The target is an MliC family protein from unclassified Sphingomonas, and the sequence shown may be only one domain of it.

Target sequence: MIELALFLAAFAPSSFDCAKASSNAQRLVCGDAGLAAMDVEVDRLFKLALRDRALRPATSAQLRAVQRGWIKGRDDCWKADDLRRCVLANYAQRIHQLRQGYANARSQDGKGRSLGPFAYRCAGLGALVGATFINTGPGAVWIEWADKGMALPQARSASGARYAGTQTDSGYVFWIKGRSATLQRPGQRGLTCTQDETG

Starting binder, a nanobody numbered sequentially along the chain: QVQLVESGGGLVQAGGSLRLSCTASGRTSNISYNAWFRQAPGKEREFLATVFWYNGKTYYMDSVKGRFTISRDKGKNTVYLQMDSLKPEDTAVYYCTAQVIGVRGEQYWGQGTQVTVSS

Folding the sequences together gives this model.
């Protein structure tokens, strides 16, 4: 009990100085322990990617340019209908992108709060589903296939790990049970998926 | 595997425009994002722009922002680089890249297309 207060203080740990928070997104992150933990995870992955000795200068420039643009995009979430949903989706997306694009970002997962990406083959879907799992309490998954991508917050379930969309993502469910998963799309029967071990 | 072929390069006068194309083949349903790079003779390769497929969001180096536009055609596995207000210093070989879902941290690269901007 005592140690929980130090871990979840009102100034949730983040990668930036919360006393200098200047956007609605930054203020939300500073007051939300789950989002702050996602922010710390993005920073951890970004630094690992930059520290890769094999990273060529042009690829380092890409990494930095996309990071700057991503920060601006997160800070533009005040324009969205639901600020929190937008900020969460931006963090989940960036965690996935860093893990997918930079092998060294995945090199120290014992110190992190994310895993993946994993590839899933879903029956009847013409593309693999990429999934990155984030355990920052409460959890989320980023799922992506073809020209679609979304963050699904973790929902209650009796078994496995269930992730369900809200608002414009309502009707999307990704439900993991062992190496199997179900992908539900709005108004359609669920697809059976299996983890692709060749990735 | 993914194979990438750039096209649309050529000779253009300063102030002119070109549109480069990058067409992907192979396991293209798994592409997550594309990028453009260029390399001038005797210089290091440089990053220009990236586009993410899931939402079309784009990112640019400051040196080309406002002059270059990266875009994609959802139905054709093709990414474009529209280059406007071209300058002699834009002369280079232009390379397209693709990152795929579930692929380790390397990008697939095309063989490049030459762009030459005369004064």
């Amino acid at each position: 009990m005592i140690e929980l207060a130090l871990f979840l203080a009102a100034f949730a740990p983040s990668s930036f100085d919360c006393a200098k928070a200047s956007s609605n997104a930054q203020r939300l992150v500073c007051g939300d322990a789950g989002l702050a933990a996602m922010d710390v995870e993005v920073d951890r992955l970004f630094k690992l990617a930059l520290r890769d000795r094999a990273l060529r200068p042009a690829t380092s420039a890409q990494l930095r340019a996309v990071q700057r643009g991503w920060i601006k995009g997160r800070d533009d979430c005040w324009k969205a209908d639901d600020l929190r949903r937008c900020v969460l989706a931006n963090y989940a997306q960036r965690i996935h992108q860093l893990r997918q694009g930079y092998a060294n970002a995945r090199s120290q997962d014992g110190k992190g709060r994310s895993l993946g990406p994993f590839a899933y083959r879903c029956a009847g879907l013409g593309a693999l589903v990429g999934a990155t799992f984030i355990n920052t309490g409460p959890g989320a998954v980023w799922i992506e296939w073809a020209d679609k991508g979304m963050a699904l917050p973790q929902a209650r379930s009796a078994s496995g790990a269930r992730y369900a969309g809200t608002q414009t993502d309502s009707g999307y469910v990704f439900w993991i049970k062992g190496r199997s998963a179900t992908l539900q799309r709005p108004g359609q029967r669920g697809l059976t998926c299996t983890q692709d071990e060749t990735g | 595997q993914v194979q990438l072929v750039e096209s649309g390069g050529g000779l253009v006068q300063a102030g002119g425009s070109l549109r480069l194309s990058c067409t992907a083949s192979g396991r293209t349903s798994n592409i997550s994002y594309n990028a453009w790079f260029r390399q001038a003779p005797g210089k290091e390769r440089e990053f220009l722009a990236t586009v993410f497929w899931y939402n079309g969001k784009t990112y640019y180096m400051d040196s080309v922002k406002g002059r270059f536009t990266i875009s994609r055609d959802k139905g054709k596995n093709t990414v474009y680089l529209q280059m406007d207000s071209l300058k002699p210093e834009d002369t280079a070989v232009y390379y397209c890249t693709a990152q795929v879902i579930g692929v380790r941290g390397e990008q697939y690269w095309g063989q490049g297309t030459q762009v030459t901007v005369s004064s």

Every structure here is a computed model, and every verdict on binding comes from scoring such models, not from a measurement.

Q: Tyr59 sits in the binder's CDR2 and packs on the target's Val66 and Gly69, while Arg104 in CDR3 only grazes the target's Arg106 and Gly199. If Y59D+R104G goes into the binder, is the complex with the target more or less stable?

A: Far less stable, by prediction, so the starting design remains the incumbent. The model no longer settles on a trustworthy pose, which leaves no new contacts to read. A likely contributor is Asp59: a small, charged side chain is a poor stand-in for an aromatic ring against Val66. The two mutations arrive together, though, so the share owed to R104G is unknown.

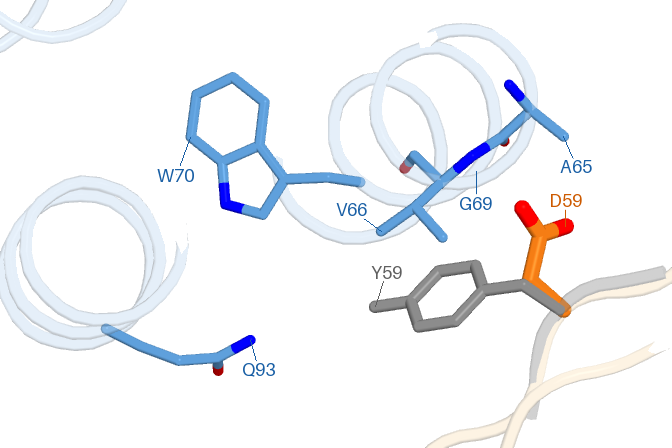
Y59D laid onto the earlier design's pose, with the old side chain in gray, the new one in orange and target residues including Val66 and Gly69 in blue. Here and below, any dashes link polar atoms that lie close in one sampled model; the text counts only contacts that most of the models share.

Q: Lys57 and Thr58 are also in CDR2. Lys57 just brushes the target's Gly73, and Thr58 has no lasting contact with the target. Does the K57N+T58A variant bind better or worse than the incumbent?

A: Neither; the two are predicted to bind about equally well, and the incumbent stays. Asn57 and Ala58 both lack a steady contact with the target, though the binder's Tyr54 now also packs on the target's Asp147. The probable reason for the flat result is that the original side chains contribute little here, so little is lost by trimming them.

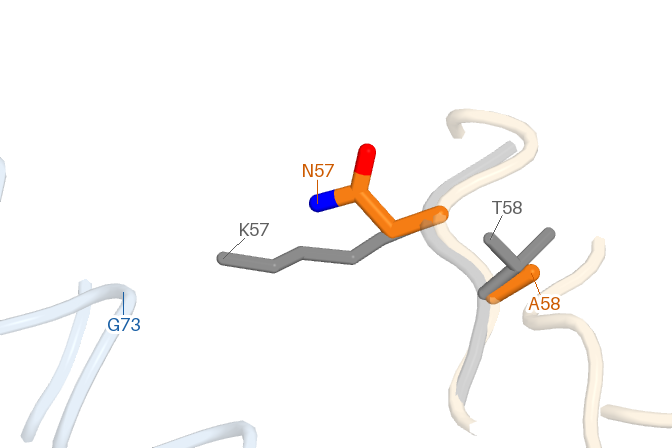
K57N and T58A in CDR2, with the target's Gly73.

Q: Ser32 in CDR1 hydrogen-bonds to the target's Gln100 and Glu144, and Thr50 in CDR2 hydrogen-bonds to its Gln62. Should the S32I+T50L variant be considered a downgrade from the incumbent, or an upgrade?

A: A downgrade, and a large one in the predictions; neither mutation is kept. Ile32 packs on Gln100 and Glu144, and Leu50 on Gln62 and Val66, so both still touch the target. New hydrogen bonds even appear elsewhere, from the binder's Tyr33 to Gln62 and between the backbones of the binder's Ser29 and the target's Ala146. But Ile and Leu have no polar group to replace the hydrogen bonds of Ser32 and Thr50, which probably hurts beside such polar partners. The pair can't be separated here.

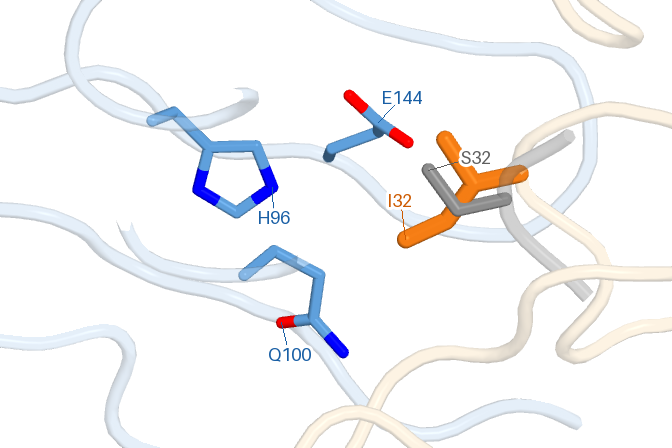
S32I in CDR1, with the target's Gln100 and Glu144 nearby.

Q: Back to Tyr59, which packs on the target's Val66 and Gly69. In what direction, if any, does Y59W, on its own this time, move binding?

A: Sharply downward, according to the models, and Tyr59 stays in the incumbent. Trp59 still packs on Val66 and Gly69, so the direct contacts look preserved. The change shows up next door: the binder's Phe47 loses its packing on the target's Ala65, and Phe52 loses its packing on Val66. One plausible reading is that the bulkier ring crowds its neighbors. An aromatic side chain alone is evidently not enough at this spot.

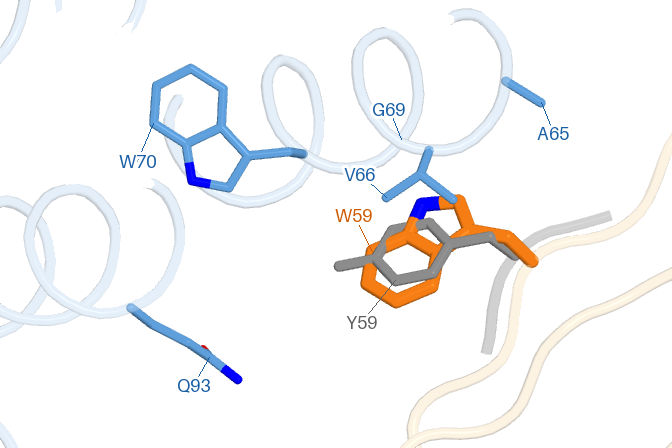
Y59W in CDR2, with the target's Ala65, Val66 and Gly69.

Q: Ser32 hydrogen-bonds to the target's Gln100 and Glu144. Tyr54, in CDR2, hydrogen-bonds to Gln93 and packs on Gln93, Trp142, Lys148 and Gly149. Does S32L+Y54L leave binding intact?

A: No, binding is predicted to be badly impaired, and the incumbent is unchanged. The modelled pose is too uncertain to say what either leucine touches. Both mutations swap a side chain that can hydrogen-bond for one that can't, which may explain the drop, but the trial doesn't show which swap matters more.

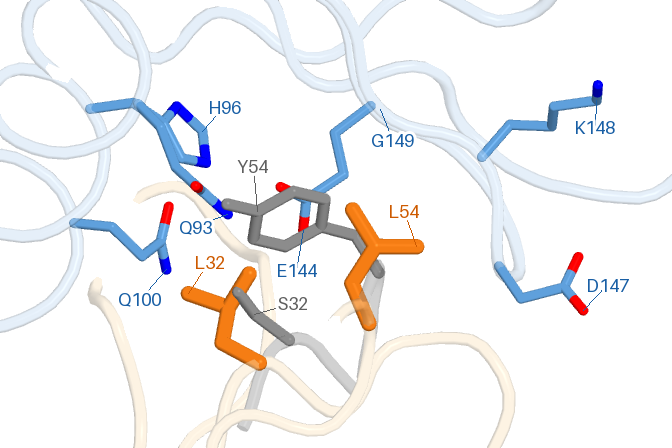
S32L and Y54L, with target residues including Gln93, Gln100, Glu144 and Lys148.

Q: Over in CDR3, Ile101 packs on the target's Gly130 and Glu144, while Val103 has no steady contact. Where does the I101L+V103E variant land relative to the incumbent?

A: On par, as far as the predictions can tell, so the incumbent holds its place. Leu101 packs on the same two target residues, and Glu103 merely skims Gln100. Around them, the binder's Arg104 now packs on the target's Arg106 despite their like charges, and the binder's Ser29 gives up its packing on Ala127. Leucine is close to isoleucine in size and greasiness, which probably accounts for the unchanged contacts at 101.

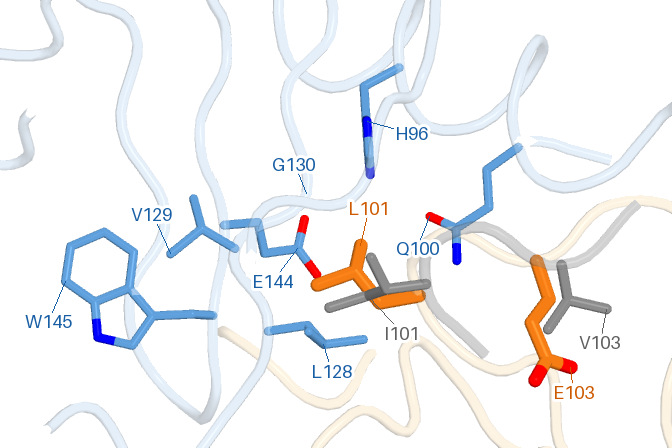
I101L and V103E in CDR3, with target residues including Gln100, Gly130 and Glu144.

Q: Another pair at positions 32 and 54: S32D+Y54L. Ser32 still has its hydrogen bonds to the target's Gln100 and Glu144, and Tyr54 its hydrogen bond to Gln93 and its packing on Gln93, Trp142, Lys148 and Gly149. Is the complex more or less stable with the new pair?

A: Less stable, the models suggest, and the incumbent stays as it is. Asp32 ends up close to the target's Glu144, and two negative charges side by side likely repel each other. Leu54 packs well enough, on Trp142, Glu144, Asp147, Lys148 and Gly149, but its contact with Gln93 is gone. Since both positions change, neither can be given the whole blame.

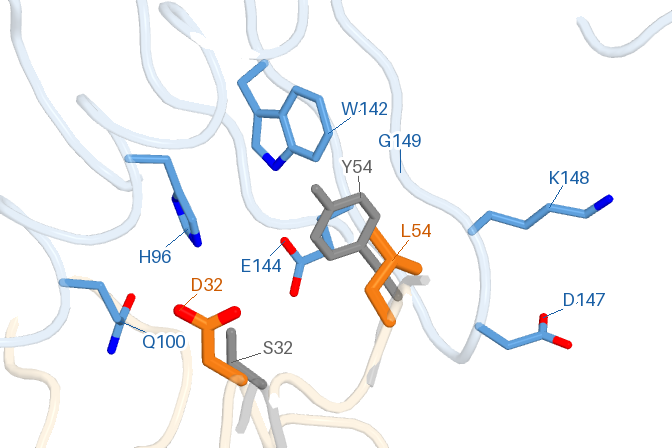
S32D and Y54L, with target residues including Trp142, Glu144, Asp147 and Lys148.

Q: Thr50 hydrogen-bonds to the target's Gln62, and Arg104 lightly touches Arg106 and Gly199. Does the T50I+R104E variant bind better or worse than the incumbent?

A: Much worse, by prediction, so both original residues stay. Ile50 packs on the target's Val66 but can't hydrogen-bond to Gln62, Glu104 finds no steady partner, and the binder as a whole shifts on the target. The missing hydrogen bond at 50 may be part of the story, yet the shifted pose and the second mutation keep that tentative.

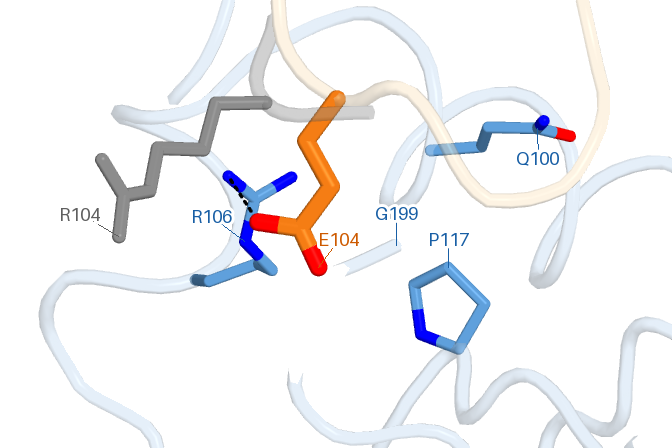
R104E in CDR3, with target residues including Arg106 and Gly199.

Q: Asn30, in CDR1, hydrogen-bonds to the backbone of the target's Leu128 and packs on that residue. Asn55, in CDR2, has no steady contact. Is the N30D+N55D variant a downgrade from the incumbent?

A: No, it is a predicted upgrade, and a plain one. Both mutations are carried forward into a new incumbent. Asp30 keeps the hydrogen bond and the packing at Leu128, while Asp55 picks up a hydrogen bond to the target's Gln93. Tyr54 now hydrogen-bonds to Gln97, though Ser29 and Phe52 lose their packing on Ala127 and Val66. The new bond from Asp55 is the most visible candidate for the gain, but the trial doesn't isolate it from N30D.

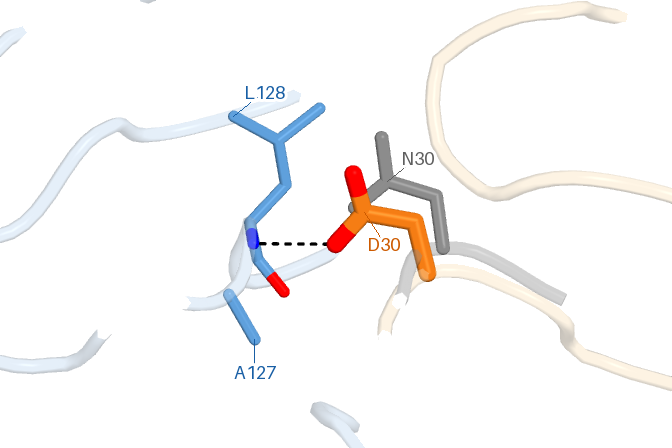
N30D in CDR1, with the target's Ala127 and Leu128.

Q: In the new incumbent, Tyr54 packs on the target's Gln93, Trp142, Glu144, Lys148 and Gly149, and hydrogen-bonds to Gln97. In what direction, if any, does Y54K move binding?

A: Steeply downward in the predictions; the incumbent keeps its tyrosine. Lys54 packs on the target's Glu144, Trp145, Ala146 and Asp147 and hydrogen-bonds to the backbone of Ala146. A positive charge beside two acids ought to be comfortable, so the new contacts don't explain so large a drop. What does disappear is the contact with Gln93 and Gln97, and that may be part of the cost.

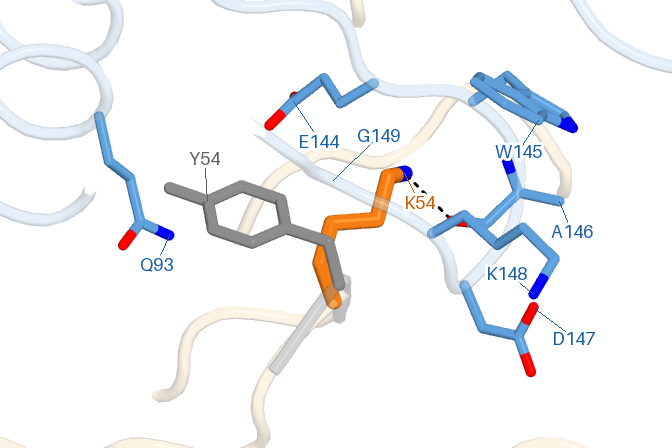
Y54K in CDR2, with target residues including Gln93, Glu144, Ala146 and Asp147.

Q: Same position, much smaller side chain. Tyr54 still has its broad packing on Gln93, Trp142, Glu144, Lys148 and Gly149, plus the hydrogen bond to Gln97. Does Y54S leave binding intact?

A: Yes, and it is predicted to improve it plainly, so Ser54 joins Asp30 and Asp55 in the incumbent. Ser54 makes a hydrogen bond to the target's Gln93 and packs on Glu144, giving up the rest of tyrosine's contacts. Meanwhile Ser29 packs on Ala127 again, and Phe52 on Val66. It seems that a small, polar side chain suits this polar patch, though the contacts alone wouldn't have foretold a gain from touching less.

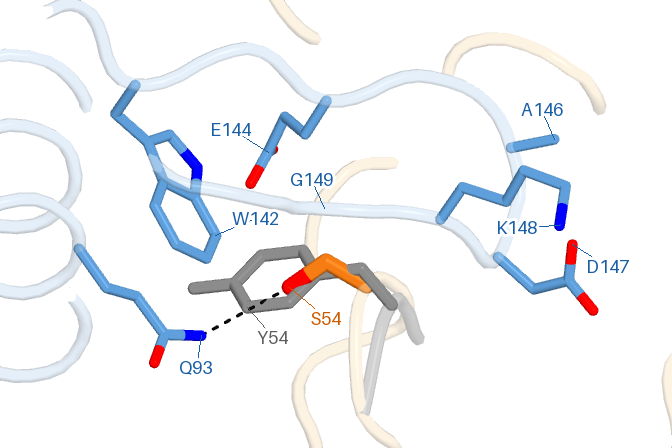
Y54S in CDR2, with target residues including Gln93, Trp142, Glu144 and Lys148.

Q: Ser54 now hydrogen-bonds to the target's Gln93 and packs on Glu144, and Val100 in CDR3 barely reaches Gln100. Where does the S54Y+V100R variant land relative to the incumbent?

A: Below it, by prediction, so Ser54 and Val100 both stay. Tyr54 returns to packing on Gln93, Trp142, Lys148 and Gly149 and hydrogen-bonds to Gln93. Arg100 makes only glancing contact with Gln100, Leu128 and Gly199. Undoing Y54S, which helps when made alone, is the likely source of the loss, and the arginine's faint contacts don't make up for it.

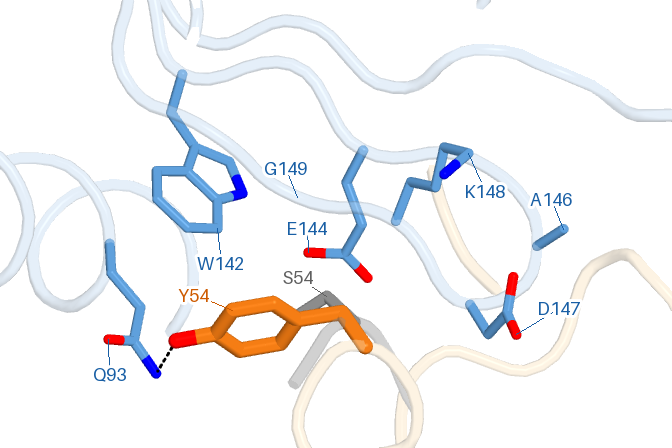
S54Y in CDR2, with target residues including Gln93, Trp142, Glu144 and Lys148.

Q: This time the tyrosine comes with a change in CDR1. Ser29 packs on the target's Ala127, and Ser54 has its hydrogen bond to Gln93 and its packing on Glu144. With S29E+S54Y, is the complex more or less stable?

A: Less stable, the models predict, and the incumbent stands. Glu29 still packs on Ala127. Tyr54 packs on Gln93, Trp142, Lys148 and Gly149, but without a hydrogen bond to Gln93. The backbone hydrogen bond from the binder's Gly102 to the target's Gln100 also disappears. Losing Ser54 again looks like a fair explanation, while any effect of S29E stays hidden behind it.

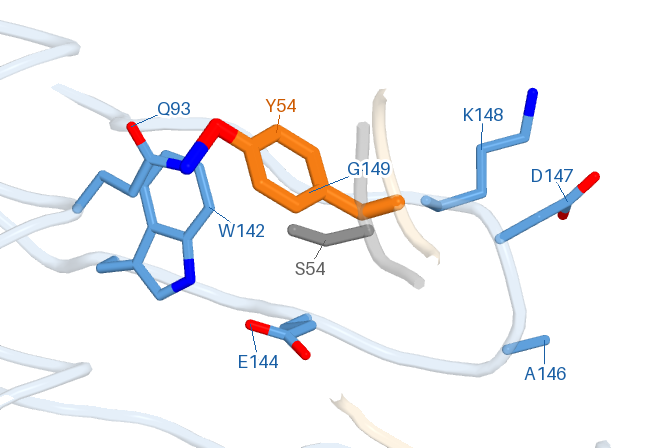
S54Y in CDR2, in the variant that also carries S29E, with target residues including Gln93, Trp142 and Lys148.

Q: Phe52, in the middle of CDR2, packs on the target's Val66 and Gln97. Does the F52P variant bind better or worse than the incumbent?

A: Far worse, according to the predictions, so Phe52 stays. No dependable pose comes out of the model, and Pro52's contacts can't be read. Proline lacks the large aromatic ring that covers Val66 and Gln97, and the loss of that ring probably matters.

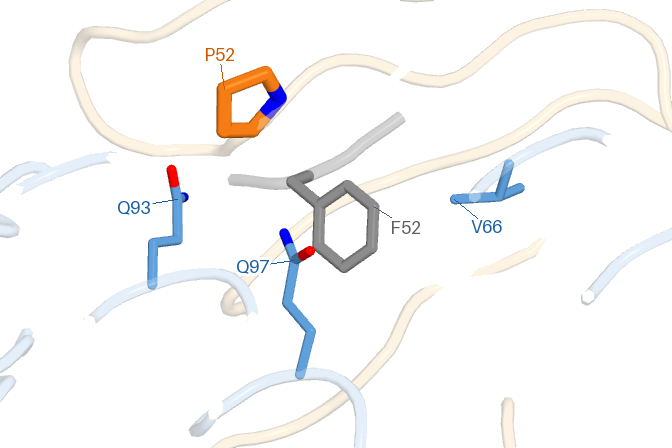
F52P in CDR2, with the target's Val66, Gln93 and Gln97.

Q: Gly102, in CDR3, makes a hydrogen bond from its backbone to the target's Gln100. Should the G102S variant be considered a downgrade from the incumbent?

A: No, it is essentially a lateral move in the predictions, and the incumbent keeps its glycine. Ser102 loses the hydrogen bond to Gln100 and just grazes the target's Pro117. That suggests this particular hydrogen bond carries little of the predicted binding.

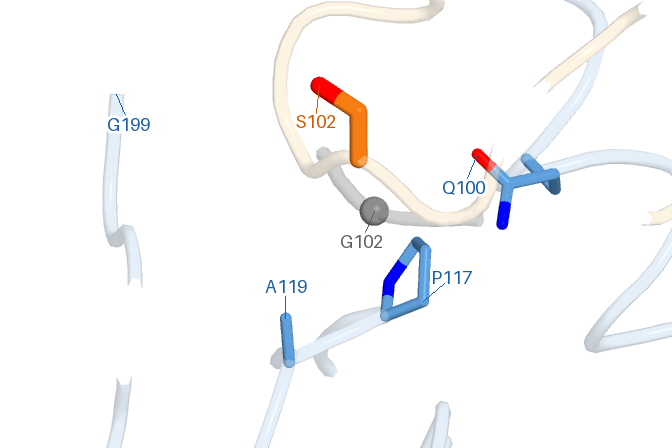
G102S in CDR3, with target residues including Gln100 and Pro117.

Q: Val100, also in CDR3, has only a faint contact with the target's Gln100. In what direction, if any, does V100P move binding?

A: In no clear direction; predicted binding stays put, and so does the incumbent. Pro100 touches Gln100 as lightly as valine does. Elsewhere, the binder's Phe47 packs on the target's Ala61, and its Gln107 hydrogen-bonds to Gln62, with no visible benefit overall. A side chain that hardly meets the target probably has little to lose.

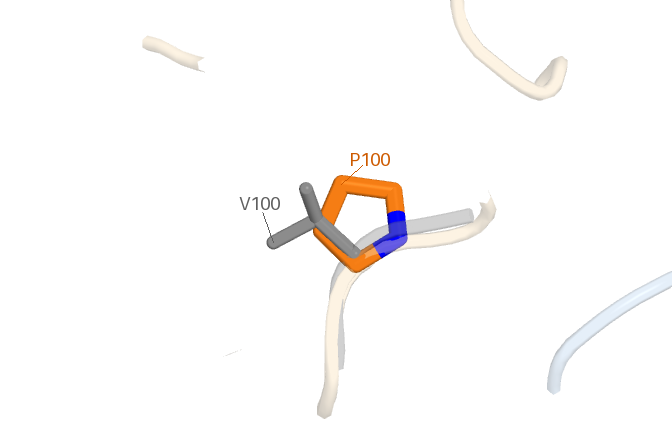
V100P in CDR3, where no target residue is close enough to be drawn.

The best design overall is therefore the starting nanobody with N30D+Y54S+N55D, predicted to bind far better than the start.

Final design: QVQLVESGGGLVQAGGSLRLSCTASGRTSDISYNAWFRQAPGKEREFLATVFWSDGKTYYMDSVKGRFTISRDKGKNTVYLQMDSLKPEDTAVYYCTAQVIGVRGEQYWGQGTQVTVSS

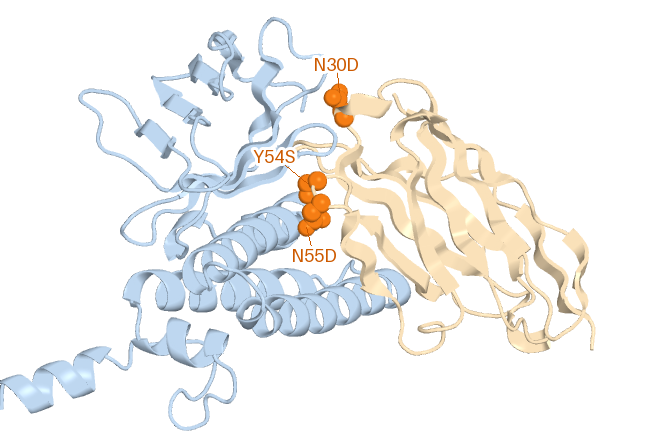
The whole final complex, with the target in pale blue, the binder in pale orange and the side chains that differ from the start as orange spheres.

What does this target want from a binder? The predictions favor a CDR2 that pairs aromatic packing with small polar contacts. Position 59 favors tyrosine against Val66 and Gly69: tryptophan alone costs a great deal, and aspartate fares just as badly in a pair. Position 52 favors phenylalanine over proline, the only alternative tried. Position 54 favors a short, polar serine near Gln93 and Glu144, with tyrosine second and lysine far behind.

Hydrogen-bonding side chains also look worth keeping at 32, facing Gln100 and Glu144, and at 50, facing Gln62. Greasy replacements at both positions, and an acid at 32, appear only in variants that lose, though always alongside another mutation. Aspartates at 30 and 55 are favored as a pair, near Leu128 and Gln93.

CDR3 is more forgiving. Proline at 100 and serine at 102 change little, as does the pair of leucine at 101 and glutamate at 103. Position 104 remains open, since its changes come only in losing pairs. The thing to avoid, on this evidence, is giving up the Tyr59 and Phe52 packing, or trading a hydrogen bond for grease in the polar part of the site.